Researcher: An arginine stands out on a helix at this site, next to several hydrophobic residues. The target is PRTRC system protein C from Tetragenococcus, and the binder is a nanobody, numbered sequentially rather than by an antibody scheme.

Target: MTKLKYGETTLPVGDNVTEEDGKASLARICPELSNATSEVTYEDGEKVIEFKVQSGTKGAGRIVARYNGEDLTLPEGTTAEDAKKSLSVVYPELANASIPEGELIDGDIIYNFKVQSGTKGIIA

Starting nanobody: EVQLVESGGGVVQPGGSLRLSCVASRITTRMNVNAWYRQTPGNQRDWLATIIGDSDTFYADSVKGRFTVSRDNAKNTVYLQMNSLRPEDTALYYCRDEFRGYWGQGTLVTVSS

The predicted pose of the binder on its target:
């Protein structure tokens, strides 16, 4: 069993995954790993390939819709309008909310939705 | 809050096929790295398959060639296609969001004549 490790995440990938293949696969969703170093350790007899990102390579992050203290991570290419539609399924008061400007925070694009007072709780 | 929900389990004869689905029960947090596991009573959960991104897939030897993991990003859904099922595939099947550590409650697959 080989596992890939990045930060707090450890995921199994089977027996025949090289450091290069593991890095390439993870870099497709975490681009900061393209220049990562790797280290092989053994935990309970299982091979673990740990990837470490150098400082300053953070950047390519998530698209996140934020409302009422909750974050929703969205697929790449999601627009702010699509984010609003998605949240409105759960929070109907957002159906007419303004589209916020995206904020770049630690590599993530955050759309922080807010509603004016008096628009919630009207829905029967 | 966010929970994963597996579905598609059931009773099937040996040699049969099933497709399992895994979806968030609410609007989705990021599902970019997902895996399928199974568990029989009294045993640890066994890893079966991992998908990274859209198409990078990895399989345990016990299911390679019979099981296929895939993803539909438009539906934010992960699938496990199980073919050529055997009695030893009888188990509770779980999906997991590996980045966030969320588990589903599982879906039961029984392979019996």

Modeller: Every structure and outcome here is computed, and none is measured.

Researcher: Which binds more tightly, the starting nanobody or one with threonine in place of Phe58 in CDR2?

Modeller: The threonine design, as predicted, and it becomes the best design so far. Phenylalanine rests against target Val13 and Val17; threonine keeps Val13 and hydrogen-bonds to the Gly14 backbone. The pose shifts, separating binder Asp61 from target Asp15, which may ease repulsion.

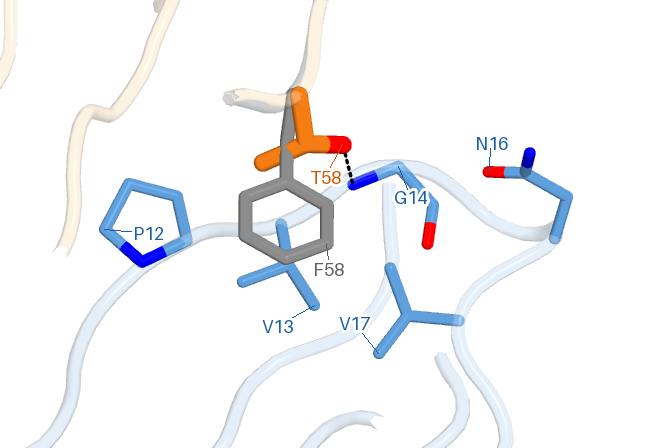
Threonine (orange) in place of Phe58 (gray), with target Val13, Gly14 and Val17 (blue). These views use one predicted model apiece and draw its polar contacts as dashes; the discussion ignores those that don't recur across predictions.

Researcher: Can aspartate in place of Glu98, in CDR3, beat that design?

Modeller: No, it is predicted to fall short. Glutamate touches target Leu11 and Pro12; the shorter aspartate reaches only Leu11, and the pose moves.

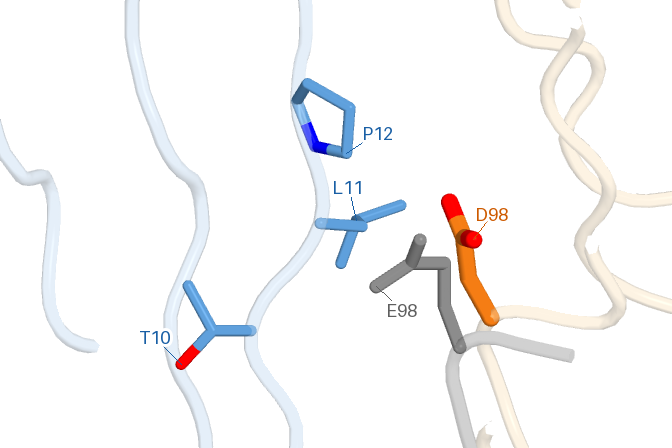
Aspartate in place of Glu98, with target Leu11 and Pro12.

Researcher: How would isoleucine in place of Tyr102, also in CDR3, change the interaction?

Modeller: No real change is expected. Neither side chain makes lasting contact with the target, and tyrosine stays.

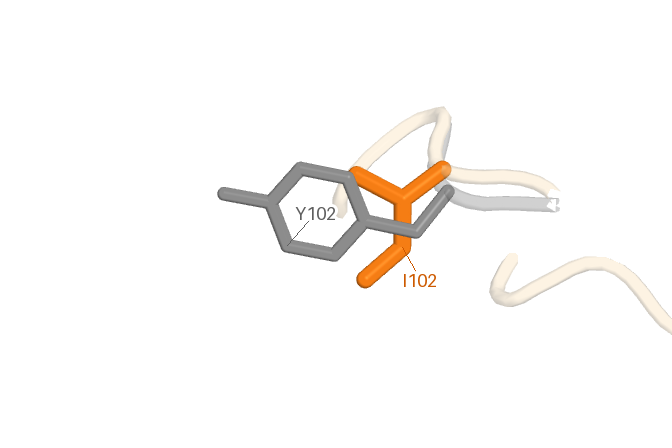
Isoleucine in place of Tyr102, with no target residue nearby.

Researcher: How does threonine in place of Asp56, with serine in place of Thr58, compare with the best design so far?

Modeller: Predicted binding is far weaker. In CDR2, Asp56 hydrogen-bonds to target Ser25 and forms a salt bridge with that helical arginine, Arg28. Threonine lacks the charge, but the design has no reliable pose and the two mutations cannot be separated.

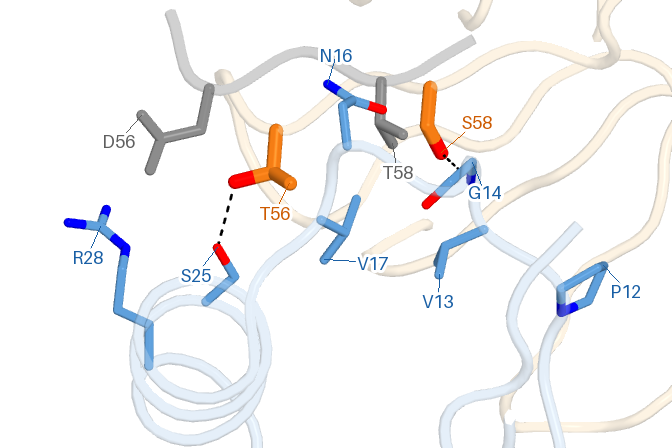
Threonine in place of Asp56 and serine in place of Thr58, with target Val13, Ser25 and Arg28.

Researcher: Can glutamate in place of Asp56 out-bind the best design so far?

Modeller: No, it falls far short in the prediction, with no dependable placement. The charge is preserved, so aspartate's shorter reach probably matters for meeting target Ser25 and Arg28.

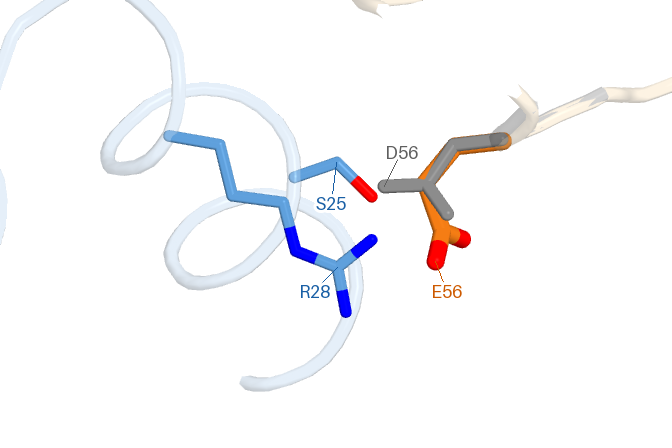
Glutamate in place of Asp56, overlaid on the earlier pose with target Ser25 and Arg28.

Researcher: What would proline in place of Ile52, in CDR2, do?

Modeller: It would greatly weaken predicted binding, leaving the pose uncertain. Isoleucine nestles among target Leu11, Ser25, Leu26 and Ile29. Proline probably fills this largely hydrophobic patch poorly and may distort the backbone.

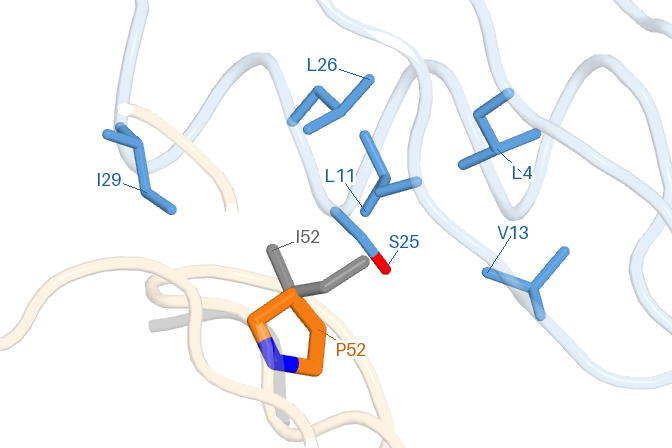
Proline in place of Ile52, overlaid on the earlier pose with target Leu11, Leu26 and Ile29.

Researcher: Which holds tighter, valine in place of Asp56 or the best design so far?

Modeller: The latter, by a large predicted margin. Valine yields no trustworthy pose, and its side chain can supply neither the hydrogen bond to target Ser25 nor the salt bridge to Arg28.

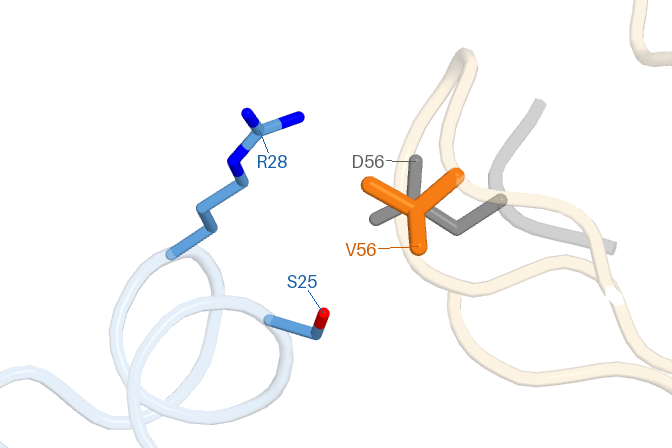
Valine in place of Asp56, with target Ser25 and Arg28.

Researcher: Can asparagine in place of Glu98 improve binding?

Modeller: No, it is a predicted tie, so glutamate stays. Asparagine keeps target Leu11 and loses Pro12. The pose shifts, bringing binder Tyr37 against target Pro12 and binder Thr50 against Leu11, which may compensate.

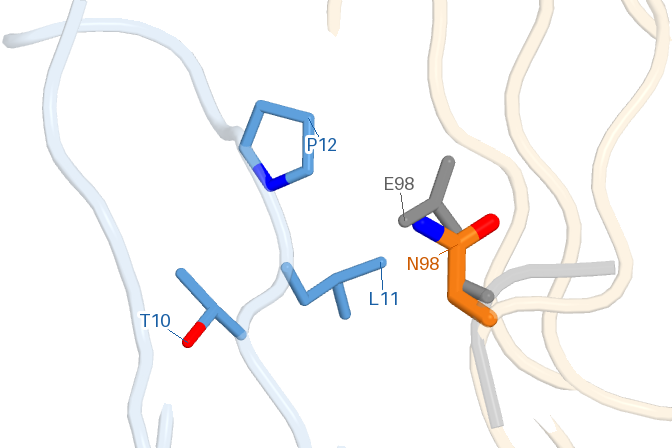
Asparagine in place of Glu98, with target Leu11 and Pro12.

Researcher: How would tyrosine in place of Glu98 affect the interaction?

Modeller: It is expected to weaken it. The ring adds target Thr9 and Thr10 to Leu11 and Pro12, but in the altered pose binder Ile52 loses target Ile29 and binder Phe99 loses Thr9. Those losses may outweigh the gains.

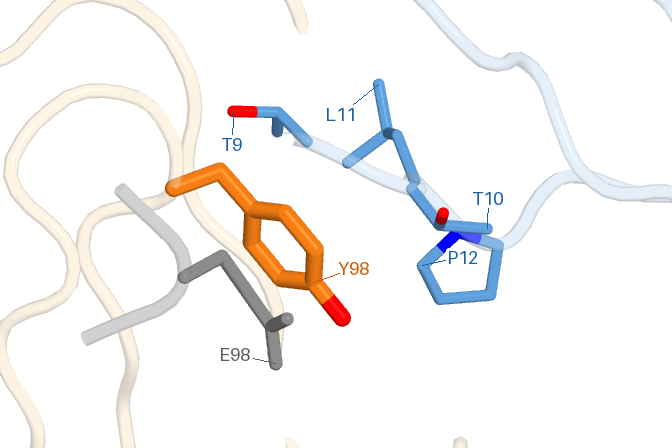
Tyrosine in place of Glu98, with target Thr9 through Pro12.

Researcher: Compare serine in place of Gly53, in CDR2, with the best design so far. Which binds better?

Modeller: The glycine design is predicted to. Glycine only grazes target Ile29, while serine meets Arg28. The added bulk may cause the accompanying shift, which takes binder Ile52 off target Ile29.

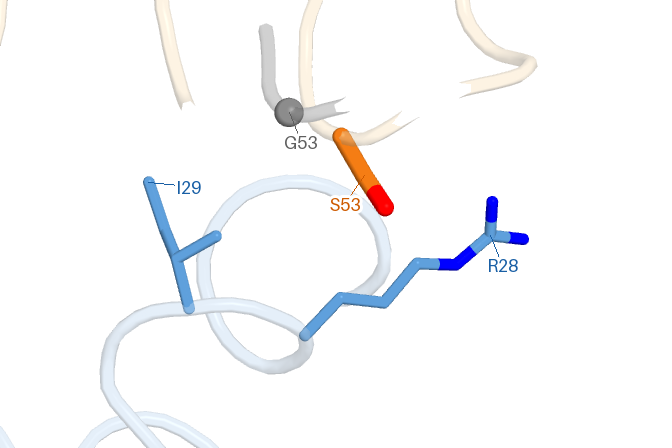
Serine in place of Gly53, with target Arg28 and Ile29.

Researcher: Can isoleucine in place of Asn32, with phenylalanine in place of Thr58, out-bind the best design so far?

Modeller: Yes, it is predicted to, and both mutations carry forward. In CDR1, asparagine touches target Ile29; isoleucine spans Ile29 and Val89, a plausible hydrophobic match. Phe58 regains target Val17 but gives up the Gly14 bond. As the pose shifts, binder Arg30 reaches target Pro92 and binder Tyr102 hydrogen-bonds to target Glu70.

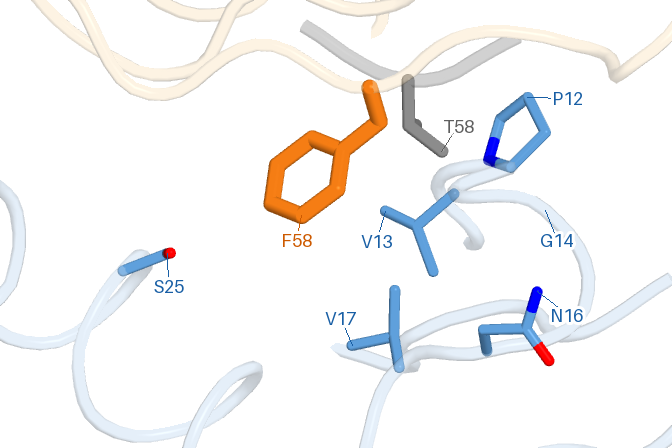
Phenylalanine in place of Thr58, with target Val13, Gly14 and Val17.

Researcher: With Ile32 present, what would threonine in place of Phe58 do?

Modeller: It would weaken predicted binding, so phenylalanine stays. Threonine again trades target Val17 for the Gly14 bond. Despite gains elsewhere, binder Arg30 loses target Pro92 and binder Ile52 loses Leu26. The preference at position 58 apparently depends on position 32.

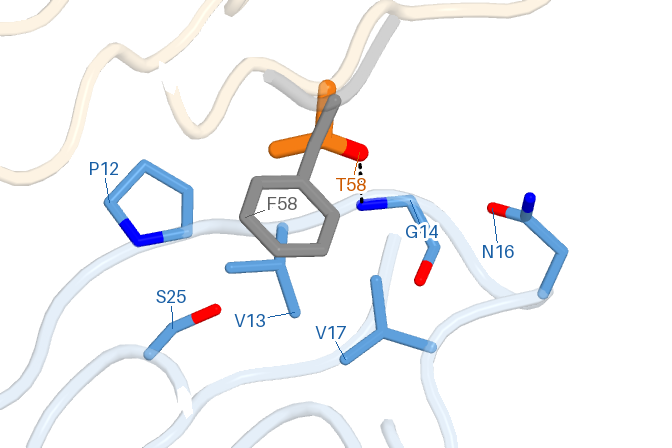
Threonine in place of Phe58, with target Val13, Gly14 and Val17.

Researcher: Which binds more tightly, asparagine in place of Arg30 in CDR1 or the best design so far?

Modeller: The arginine design, by far, as modelled. Its long side chain lies against target Val90 and Pro92, whereas asparagine only brushes Val90, probably for lack of reach.

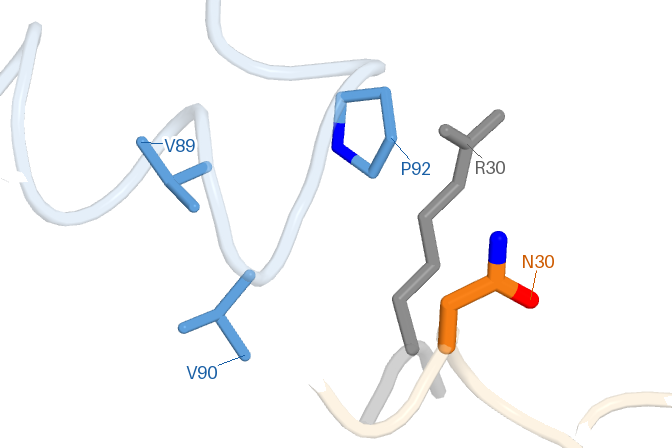
Asparagine in place of Arg30, with target Val90 and Pro92.

Researcher: Can glutamine in place of Phe99, in CDR3, come out ahead?

Modeller: No, the predictions tie, and it is not kept. The ring's packing against target Tyr6, Ile29 and Cys30 gives way to a hydrogen bond with Tyr6. Binder Thr29 replaces Tyr102 in bonding to target Glu70, so the exchanges may balance.

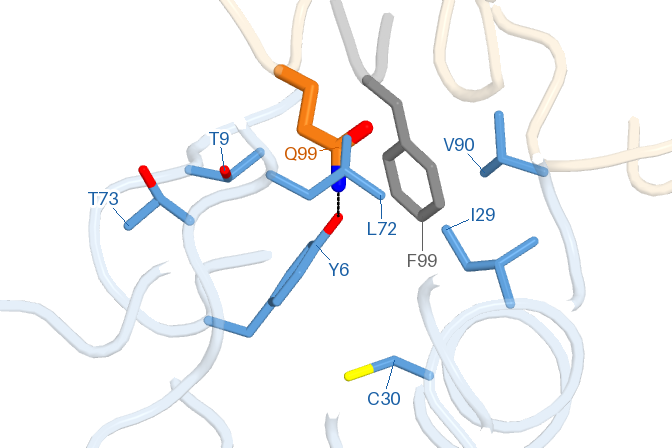
Glutamine in place of Phe99, with target Tyr6, Ile29 and Cys30.

Researcher: How would leucine in place of Arg30 change things?

Modeller: It would sharply weaken predicted binding. Leucine merely skims target Val89, Val90 and Pro92, losing arginine's closer packing. Hydrophobicity alone seems insufficient here.

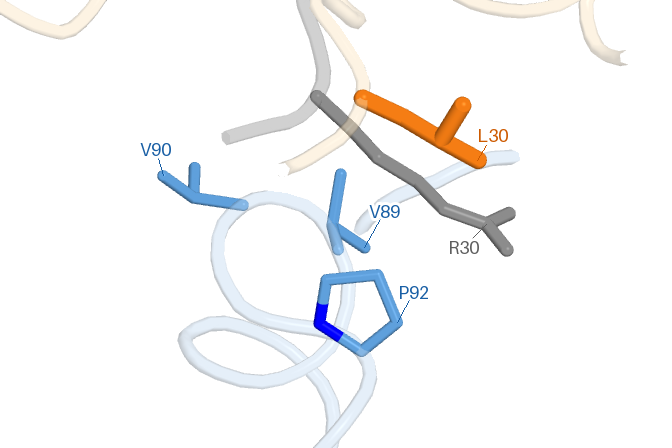
Leucine in place of Arg30, with target Val89, Val90 and Pro92.

Researcher: Between glutamate in place of Ile52 and the best design so far, which is tighter?

Modeller: The isoleucine design is predicted to be far tighter. Glutamate gives no credible pose, probably because burying a charge against target Leu26 and Ile29 is costly.

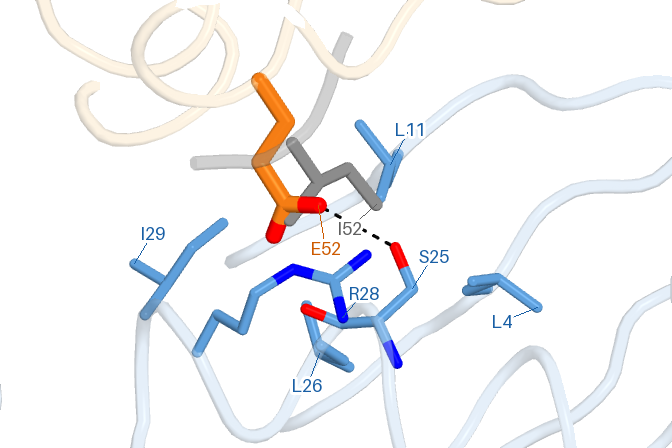
Glutamate in place of Ile52, with target Ser25, Leu26 and Ile29.

Researcher: Can leucine in place of Ile32 beat the best design so far?

Modeller: No, it is predicted to fall far short. Leucine keeps target Ile29 but misses Val89, while binder Arg30 and Tyr102 lose target Pro92 and Glu70, respectively. The two side chains are isomers, so shape likely matters.

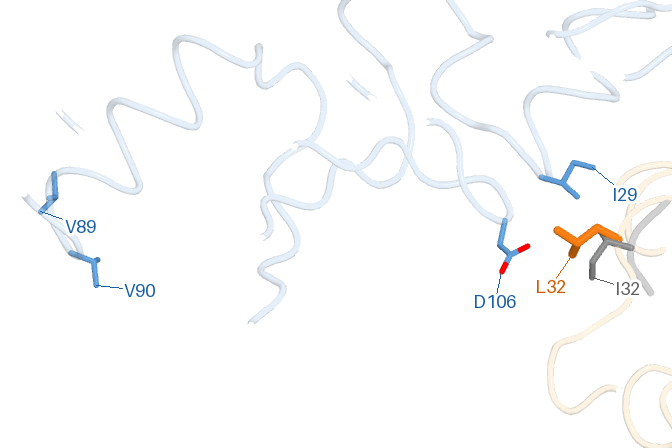
Leucine in place of Ile32, with target Ile29, Val89 and Val90.

Researcher: What would leucine in place of Thr28, in CDR1, do together with threonine in place of Phe99?

Modeller: They would weaken modelled binding. Position 28 goes from grazing target Val90 to resting on Glu70, while Thr99 loses the ring's contacts and just brushes target Thr9. The pose moves, and binder Ile32 loses target Val89. Neither mutation can be blamed alone.

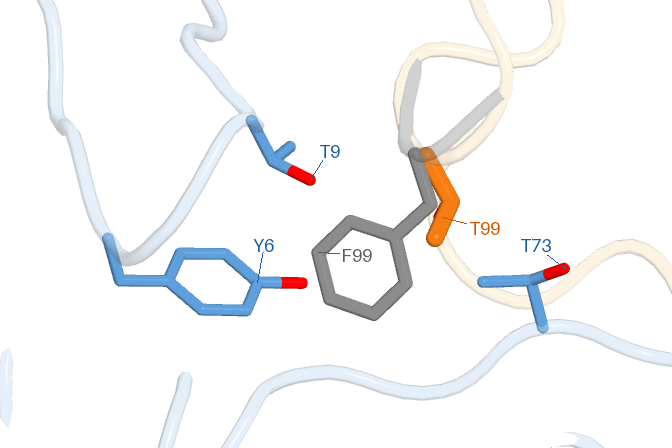
Threonine in place of Phe99, with target Tyr6, Thr9 and Thr73.

Researcher: Compare alanine in place of Phe99 with the best design so far. Which binds more tightly?

Modeller: The alanine design is predicted to, and it is kept. Alanine gives up target Tyr6, Ile29 and Cys30, and only lightly touches Thr9, Leu72 and Thr73. However, CDR1 gains hydrogen bonds: Arg26 to the target's Asn68 backbone, the Thr28 backbone to target Tyr91, and Thr29 to target Glu70. Removing the ring may let that loop settle closer.

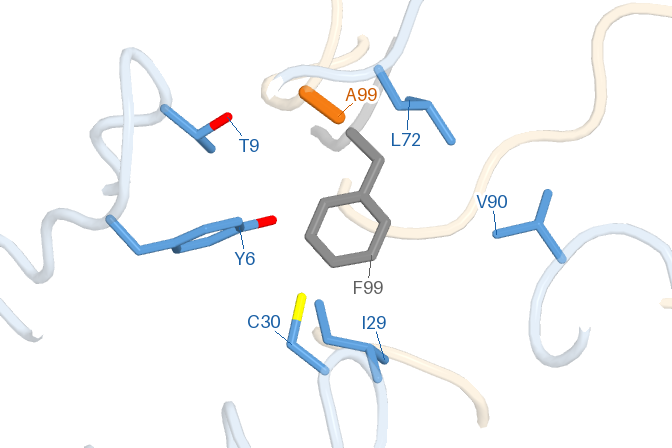
Alanine in place of Phe99, with target Tyr6, Thr9, Ile29 and Leu72.

Researcher: Which design is best overall?

Modeller: The one with isoleucine in place of Asn32 and alanine in place of Phe99, with Phe58 restored. Its predicted binding is far better than the start's, with moderate confidence in the interface.

Final nanobody: EVQLVESGGGVVQPGGSLRLSCVASRITTRMIVNAWYRQTPGNQRDWLATIIGDSDTFYADSVKGRFTVSRDNAKNTVYLQMNSLRPEDTALYYCRDEARGYWGQGTLVTVSS

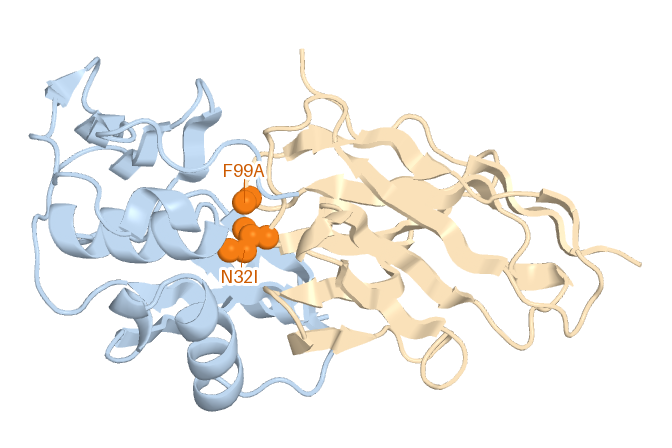
The final complex, with the target pale blue, the binder pale orange and side chains that differ from the start as orange spheres.

Researcher: What does this target want from a binder?

Modeller: The predictions favor isoleucine at binder positions 32 and 52, against the hydrophobic surface around target Ile29. They favor aspartate at 56 for target Ser25 and Arg28, and a long arginine at 30 along target Val90 and Tyr91. With Ile32 present, they prefer phenylalanine at 58 and a small alanine at 99, accompanied by CDR1 hydrogen bonds around target Glu70.

They disfavor proline or glutamate at 52, a longer acid or valine at 56, leucine at 32, and shorter side chains at 30. Serine at 53 and aspartate or tyrosine at 98 also cost predicted binding. A new contact is best judged together with whatever it displaces elsewhere.